How can a small protein hold a surface where greasy side chains sit close to charged ones? Greasy patches reward close-fitting, water-shedding side chains, while charged groups want opposite charges or hydrogen-bonding partners. A binder must serve both without burying a charge that has no partner.

The target is an HNH nuclease domain-containing protein, and the shown sequence may be one domain of it. HNH domains are best known for cutting DNA. The binder is a nanobody, a single antibody domain that mostly binds through three loops, CDR1, CDR2 and CDR3. Every structure and every verdict on binding below is computed, not measured. Residues are numbered sequentially along each chain.

Target: MASTEEDVAYFKRLFRYEGGTLIRKVTTSSRALAGDSVGCENNAGYLQVSVKSKPLYVHRIIWEMHNGPIPEGMEIDHINQVRTDNRIENLRLVSHQGNLKKPIDEQWQY

Starting nanobody: QVQLVESGGGLVQAGGSLRLSCTASGYTDGINYMAWYRQAPGKERELVAAILSGGDAAYADSVKGRFTISRDNTKNTVSLQMDSLKPEDTAVYYCNANIIRRALRRSENFWGQGTQVTVSS

Structure prediction before any mutation:
Amino acid sequence: MASTEEDVAYFKRLFRYEGGTLIRKVTTSSRALAGDSVGCENNAGYLQVSVKSKPLYVHRIIWEMHNGPIPEGMEIDHINQVRTDNRIENLRLVSHQGNLKKPIDEQWQY
Amino acid sequence: QVQLVESGGGLVQAGGSLRLSCTASGYTDGINYMAWYRQAPGKERELVAAILSGGDAAYADSVKGRFTISRDNTKNTVSLQMDSLKPEDTAVYYCNANIIRRALRRSENFWGQGTQVTVSS
Repeated sequence: MASTEEDVAYFKRLFRYEGGTLIRKVTTSSRALAGDSVGCENNAGYLQVSVKSKPLYVHRIIWEMHNGPIPEGMEIDHINQVRTDNRIENLRLVSHQGNLKKPIDEQWQY
Repeated sequence: QVQLVESGGGLVQAGGSLRLSCTASGYTDGINYMAWYRQAPGKERELVAAILSGGDAAYADSVKGRFTISRDNTKNTVSLQMDSLKPEDTAVYYCNANIIRRALRRSENFWGQGTQVTVSS
């Protein structure tokens, strides 16, 4: 489900970005305290966090906090293929088609 | 080192059109996408449109159907055609190039200086 501008504004109220991690800015429950780092690894190796009772990917939240909502039809990919390395410089916007086959170094002709 | 030069901003009446251009120069190997962002007063910078190296384009919901991003590889130039402009589109528009540095296994972002777009009612 695509984020709205309002969703991204809410993320920025909940979290701050620090070197590839999200840190909680506000306490929302006894298990979600201000100052805590964010995310639990799922079975596929991605970090997830529950926001408004929905599991969201930490790397997607990080990208959206820097860039605004992810456009429809696009995905956020890890450049070094390490699914827990969520530094903004390790994240890239890709289309579903482009994500399947393109080597990183062949993306732009000059 | 990558340099981005924008042009095309200005003042326009609501319902009007503008075309922004951005030319990239320098070490442009590894471009993942080029994009337009905008920043309105009191707001944070947001993605408006991106064109990926494979040619696919993406748009923020607020501009879909009104804005078109395109690329001219002969001149290493991306353009944003902005039609049906609204006062809400008023912002400084920034060109962005996101470049993958494979040896460093990370991306870098390069930014233009920005061009003002003002839409009067």

The starting design is the first running best. The model gives no dependable picture of how it sits on the target, so its contacts cannot be listed.

## A ring at position 52

Problem: L52 lies in CDR2 and carries a compact, greasy side chain. What does L52→F do, keeping the grease but adding a flat aromatic ring?

Solution: L52→F is predicted to diminish binding, so the starting design remains the running best. Neither version has a dependable modelled placement, so no contact explains the drop. The ring's greater size is one possible reason, though only an inference.

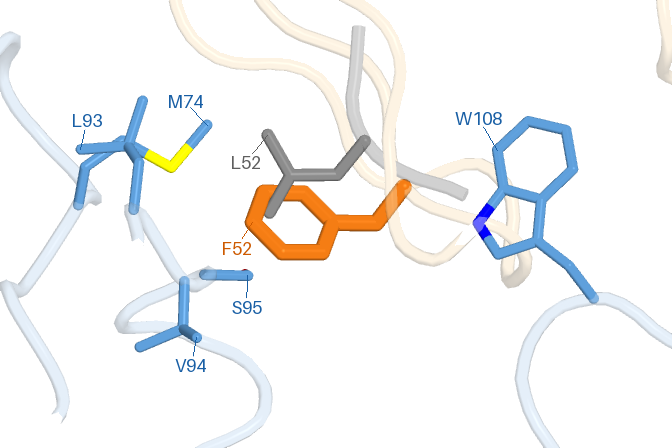
Close-up of L52→F, with the old side chain in gray, the new one in orange and target residues M74, L93, V94, S95 and W108 in blue. Each close-up shows one of several predicted models, with close polar atoms joined by dashes; only those that persist from model to model count as bonds in the text.

## Charge changes in CDR1 and CDR3

Problem: T28 is a small polar residue in CDR1, and R105 is a long, positively charged one in CDR3. How does the nanobody respond to T28→D/R105→N, which adds a negative charge and removes a positive one?

Solution: Predicted affinity falls, and the running best is unchanged. Both replacements make the binder more negative, which may suit this target poorly. That is an inference, since the contacts of both residues are unresolved before and after, and the pair cannot be split.

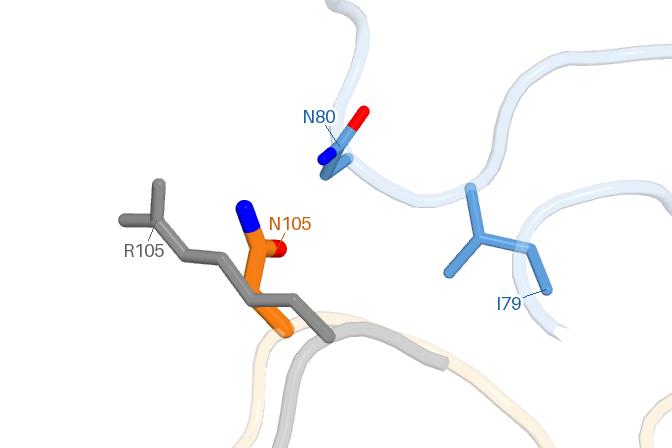
Close-up of R105→N, with target residues I79 and N80 drawn.

## Swapping character within CDR3

Problem: I100 is greasy and R106 is positively charged, both in CDR3. Does I100→K/R106→Y help, moving the charge to one position and placing an aromatic ring at the other?

Solution: This design is predicted to bind more weakly than the running best, which stays as it was. Lysine gives up isoleucine's greasy surface, and tyrosine gives up arginine's charge. Either loss could matter, but the model places neither side chain reliably, so the blame cannot be assigned.

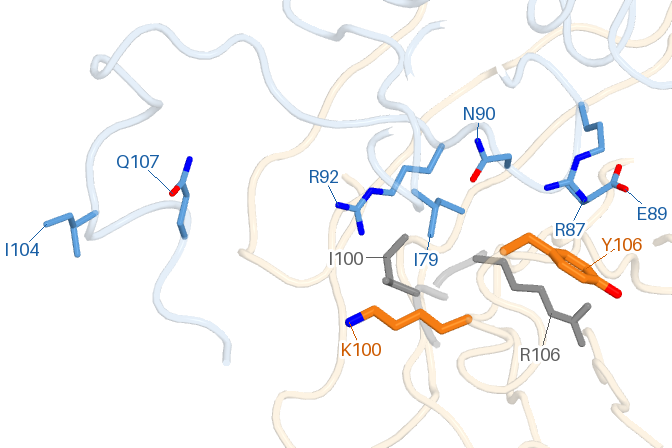
Close-up of I100→K and R106→Y, with target residues I79, R87, E89, N90, R92, I104 and Q107 drawn.

## Two larger side chains in CDR2

Problem: S53 and A58 are both small CDR2 residues. Is there room for more reach with S53→R/A58→Y?

Solution: The pair is predicted to diminish binding, and neither replacement is kept. Bulk is added at both positions, and crowding is a reasonable inference. With no trustworthy contacts on either side of the comparison, it remains only that.

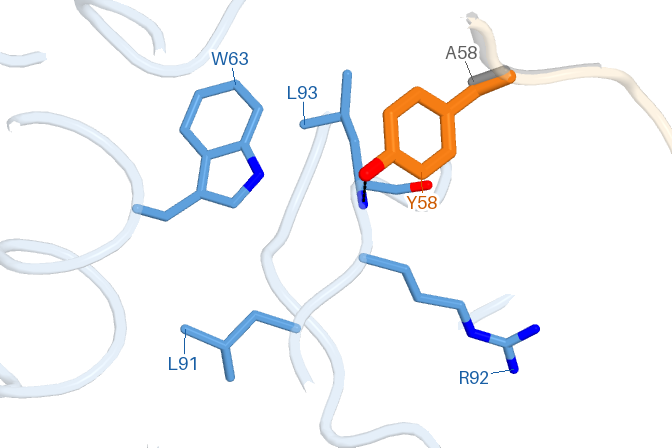
Close-up of A58→Y, the old binder laid onto the new pose, with target residues W63, L91, R92 and L93 drawn.

## The largest ring at position 52

Problem: Tryptophan offers the broadest aromatic surface of any natural side chain. What follows from L52→W in CDR2, made on its own?

Solution: L52→W is predicted to bind more weakly, so leucine stays in the running best. As with phenylalanine, a bulkier aromatic group replaces a compact greasy one, and size may again be the difficulty. The modelled contacts are too uncertain to confirm it.

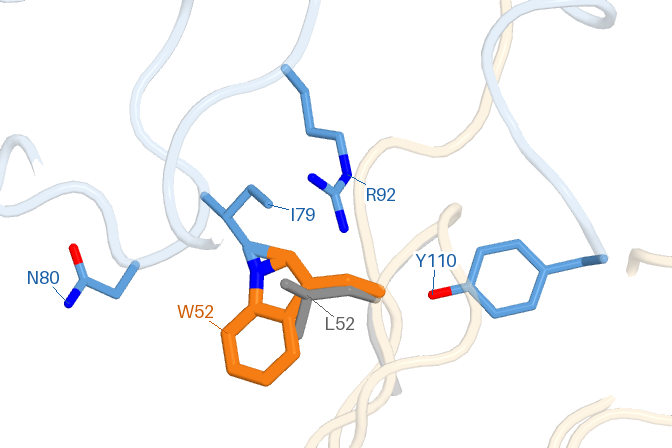
Close-up of L52→W, the old binder laid onto the new pose, with target residues I79, N80, R92 and Y110 drawn.

## A polar ring with a greasy partner

Problem: Tyrosine combines a ring with a hydroxyl group, while valine is short and uncharged. How does L52→Y in CDR2 fare alongside R105→V in CDR3?

Solution: Predicted affinity falls, and the running best does not change. The ring is again larger than leucine, and valine removes arginine's charge and length. Either could contribute, but no reliable contacts are available to separate them.

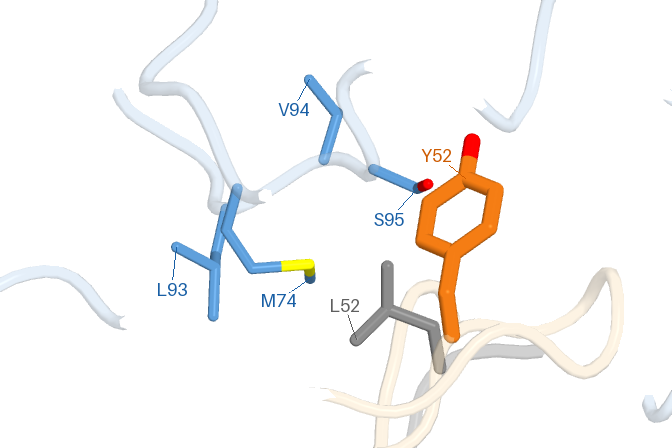
Close-up of L52→Y, with target residues M74, L93, V94 and S95 drawn.

## Branched grease and a neutral amide

Problem: A57 is a small CDR2 residue, and R106 is a charged CDR3 one. What is the effect of A57→I/R106→N, which enlarges the first and neutralizes the second?

Solution: The combined design is predicted to diminish binding, and both original residues stay. Losing the positive charge at 106 is a plausible cause, by inference. The extra bulk at 57 cannot be excluded, and the uncertain placement offers no contact to decide between them.

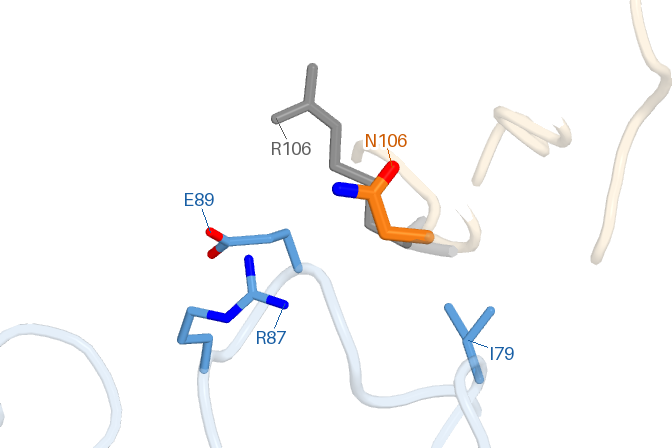
Close-up of R106→N, with target residues I79, R87 and E89 drawn.

## A ring and a rigid backbone

Problem: Proline restricts the backbone as well as changing the side chain. Can CDR2 take L52→Y/A58→P together?

Solution: It is predicted to bind more weakly than the running best, so neither replacement is carried forward. Proline's stiffness may disturb the loop, though tyrosine at 52 is an equally open suspect. The modelled interface is too unsettled to show which contacts change.

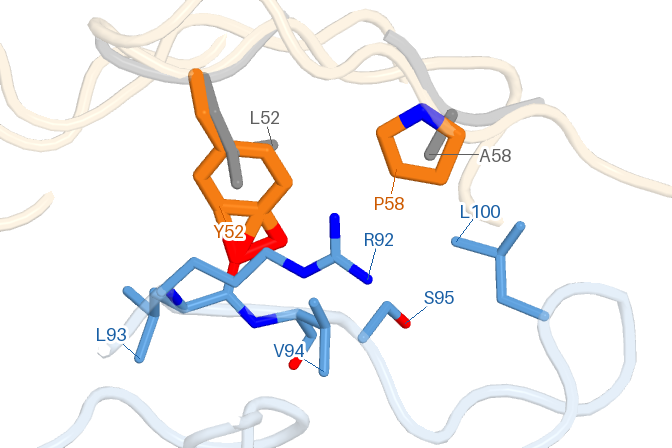
Close-up of L52→Y and A58→P, the old binder laid onto the new pose, with target residues R92, L93, V94, S95 and L100 drawn.

## Histidine in CDR1

Problem: N32 has a short, polar amide side chain in CDR1. What does N32→H bring, with a ring that can also form hydrogen bonds?

Solution: N32→H is predicted to boost binding, and it is carried forward in the new running best. No contact can be assigned to the old asparagine, but H32 has a defined modelled place. It lies against the target's R92, and its side chain hydrogen-bonds to the backbone of the target's L93. Histidine probably suits this spot because it offers both a flat surface and a polar group.

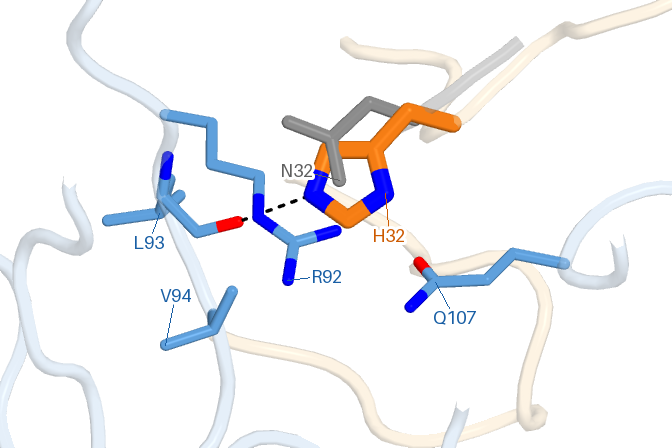
Close-up of N32→H, with target residues R92, L93, V94 and Q107 drawn.

## Less grease, more charge in CDR3

Problem: I100 is greasy, and A103 is small and neutral. What happens to CDR3 with I100→S/A103→R?

Solution: Predicted affinity falls by a large margin, and the running best keeps both original residues. In it, I100 rests against the target's I79 and R92, while A103 has no lasting contact. The new side chains have no reliable placement. Serine is too small and polar to replace isoleucine's greasy surface, which is a likely reason, but the pair does not isolate it.

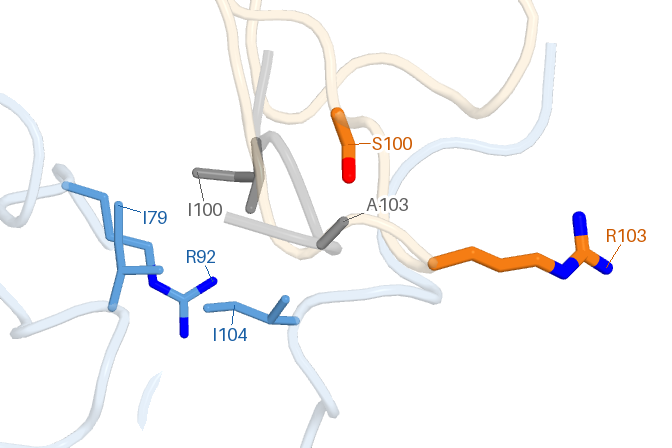
Close-up of I100→S and A103→R, the variant laid onto the earlier design's pose, with target residues I79, R92 and I104 drawn.

## A reshaped branch and a new acid

Problem: I31 in CDR1 is a branched greasy residue, and G54 in CDR2 has no side chain. How does I31→L/G54→D compare, with one subtle change of shape and one added negative charge?

Solution: This design is predicted to bind more weakly, so the running best stands. There, I31 lies against the target's W108, and G54 only grazes the target's K102. An acid near a lysine might look favorable, yet no dependable contact appears for either replacement. The contacts do not explain the loss or say which change causes it.

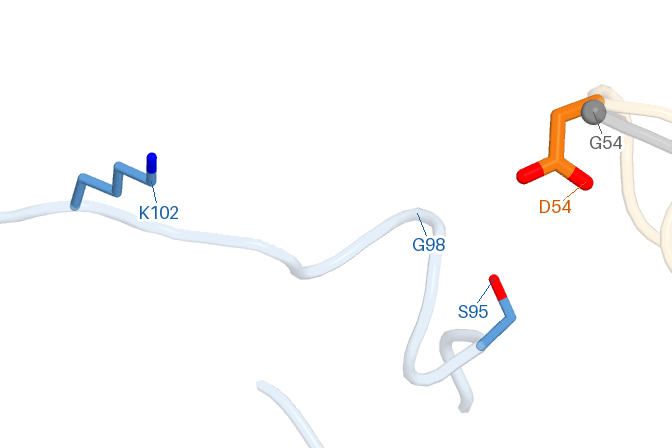
Close-up of G54→D, with target residues S95, G98 and K102 drawn.

## Trimming CDR2, extending CDR3

Problem: A58 carries a single methyl group, and A103 is equally small. What results from A58→G/A103→R, which removes that methyl and adds a long positive side chain?

Solution: The pair is predicted to bind more tightly, and both replacements join the running best. A58 sits against the target's P71 and M74, while G58 touches them only lightly. Position 103 makes no lasting contact before or after. The contacts therefore shrink while the prediction improves, which they do not explain, and neither change can claim the gain.

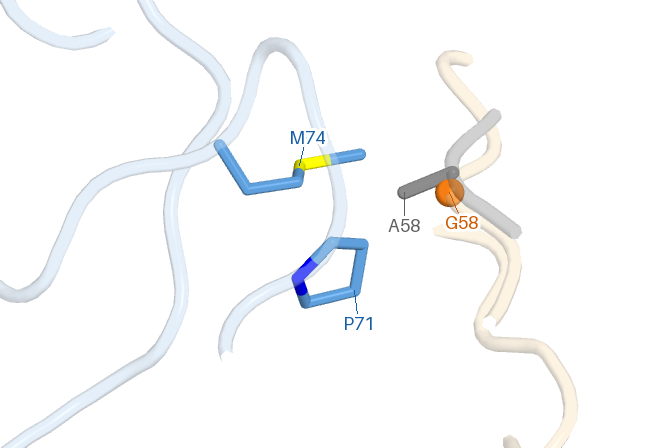
Close-up of A58→G, with target residues P71 and M74 drawn.

## Refilling CDR2 and changing position 100

Problem: Methionine is long, flexible and greasy, and tyrosine is a ring with a polar end. Do they suit the binder as G58→M/I100→Y?

Solution: Binding is predicted to drop sharply, and the running best is retained. M58 does gain contact with the target's G73 and M74. However, I100's contacts with I79, R92 and W108 disappear, and Y100 just brushes N67. The whole binder also sits differently, perhaps because the larger side chains do not fit the earlier arrangement. The two effects cannot be separated.

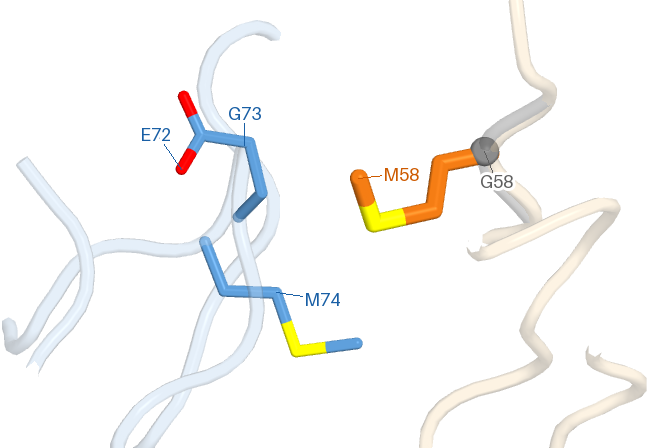
Close-up of G58→M, the old binder laid onto the new pose, with target residues E72, G73 and M74 drawn.

## Reversing a charge in CDR1

Problem: D29 is negatively charged, and lysine is positively charged. How much does D29→K matter?

Solution: It is predicted to leave binding about the same, so the replacement is not adopted. D29 makes only a slight contact with the target's Y110, and K29 makes no lasting one. With so little contact at stake, a small effect is unsurprising.

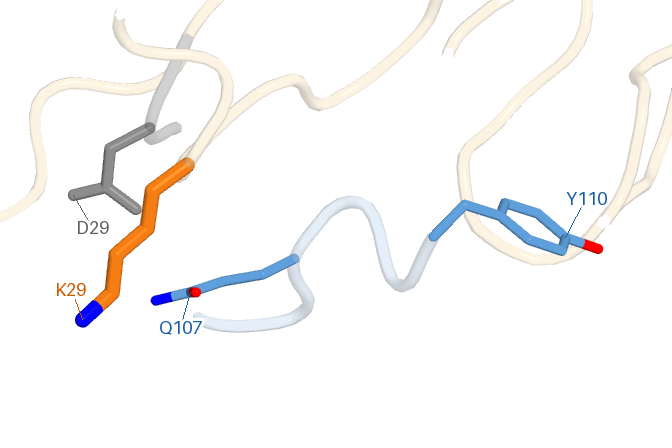
Close-up of D29→K, with target residues Q107 and Y110 drawn.

## Two lysines

Problem: Y33 in CDR1 is aromatic, and R102 in CDR3 is already positive. What does Y33→K/R102→K do, adding one charge and preserving another?

Solution: Predicted affinity rises, and both lysines enter the running best. Y33 lies against the target's L93, which K33 touches only lightly. R102 contacts W108 and Q109, and its side chain hydrogen-bonds to the backbone of W108; K102 keeps only the W108 packing. Since contacts are lost at both positions, they do not account for the gain, which belongs to the pair.

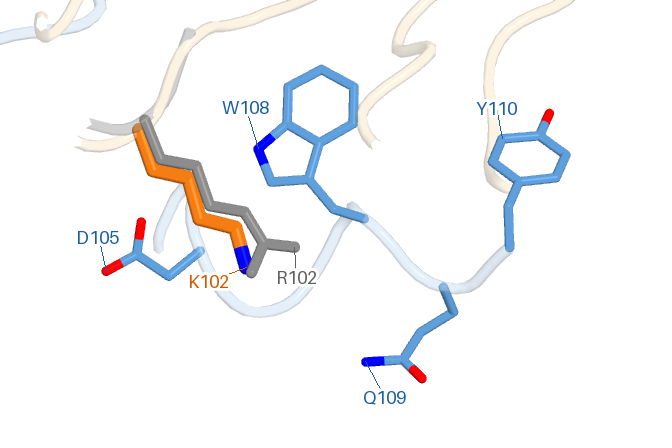
Close-up of R102→K, with target residues D105, W108, Q109 and Y110 drawn.

## Grease in CDR2, lysine in CDR3

Problem: S53 is small and polar, and R106 is long and positive. Is S53→L/R106→K an acceptable exchange?

Solution: The design is predicted to diminish binding, and the running best is unchanged. S53 lightly touches the target's Q107, but L53 has no lasting contact. K106 still lies against the target's E89, as R106 does. Leucine may simply expose grease without a partner, although the change at 106 could also contribute.

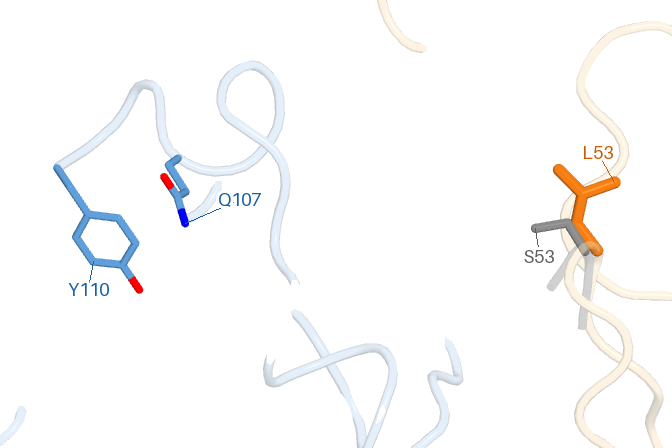
Close-up of S53→L, with target residues Q107 and Y110 drawn.

The overall best design carries N32→H/Y33→K/A58→G/R102→K/A103→R, and is predicted to bind far more tightly than the start, with a confidently modelled interface.

Final nanobody: QVQLVESGGGLVQAGGSLRLSCTASGYTDGIHKMAWYRQAPGKERELVAAILSGGDAGYADSVKGRFTISRDNTKNTVSLQMDSLKPEDTAVYYCNANIIRKRLRRSENFWGQGTQVTVSS

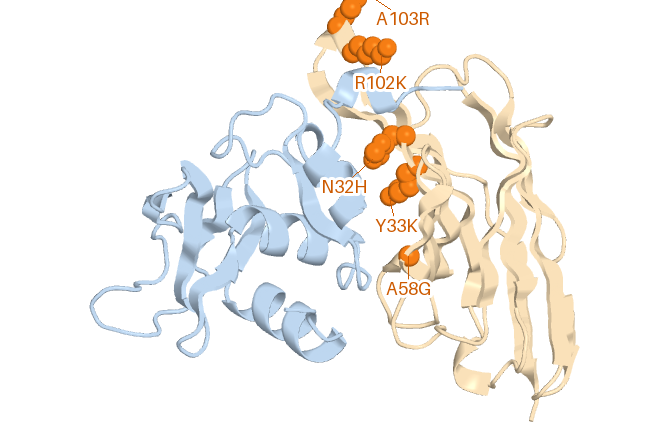
The whole final complex, with the target in pale blue, the binder in pale orange and the side chains that differ from the start as orange spheres.

## What this target wants from a binder

The predictions favor compact grease at two places. L52 covers the target's M74, L93, V94 and S95, and phenylalanine or tryptophan there is predicted to weaken binding; tyrosine does no better in its two pairs. I100 meets I79 and R92, and every design that replaces it loses, heavily with serine or tyrosine, though always with a second change.

At 32, the predictions favor histidine, which serves R92 and the backbone of L93. Position 58 seems to prefer something small: tyrosine, proline and methionine all appear in weaker pairs, while glycine appears in a stronger one.

Positive charge suits CDR3. R105 lies against N80 and R106 against E89, and the replacements tried at each fare worse, always in company. Lysine at 33 and 102 is favored as a pair, with K102 against W108.

The framework also helps. E44 and K64 form salt bridges with the target's K12 and E72, Y37 hydrogen-bonds to N67, and D56 in CDR2 hydrogen-bonds to S95. These are worth preserving, but E46 sits near the target's E5, a like-charge pairing to avoid extending.

The predictions advise against large rings at 52, bulk at 58 and polar substitutes at 100. They also warn that counting contacts is not enough, since two favored pairs improve the prediction while touching the target less.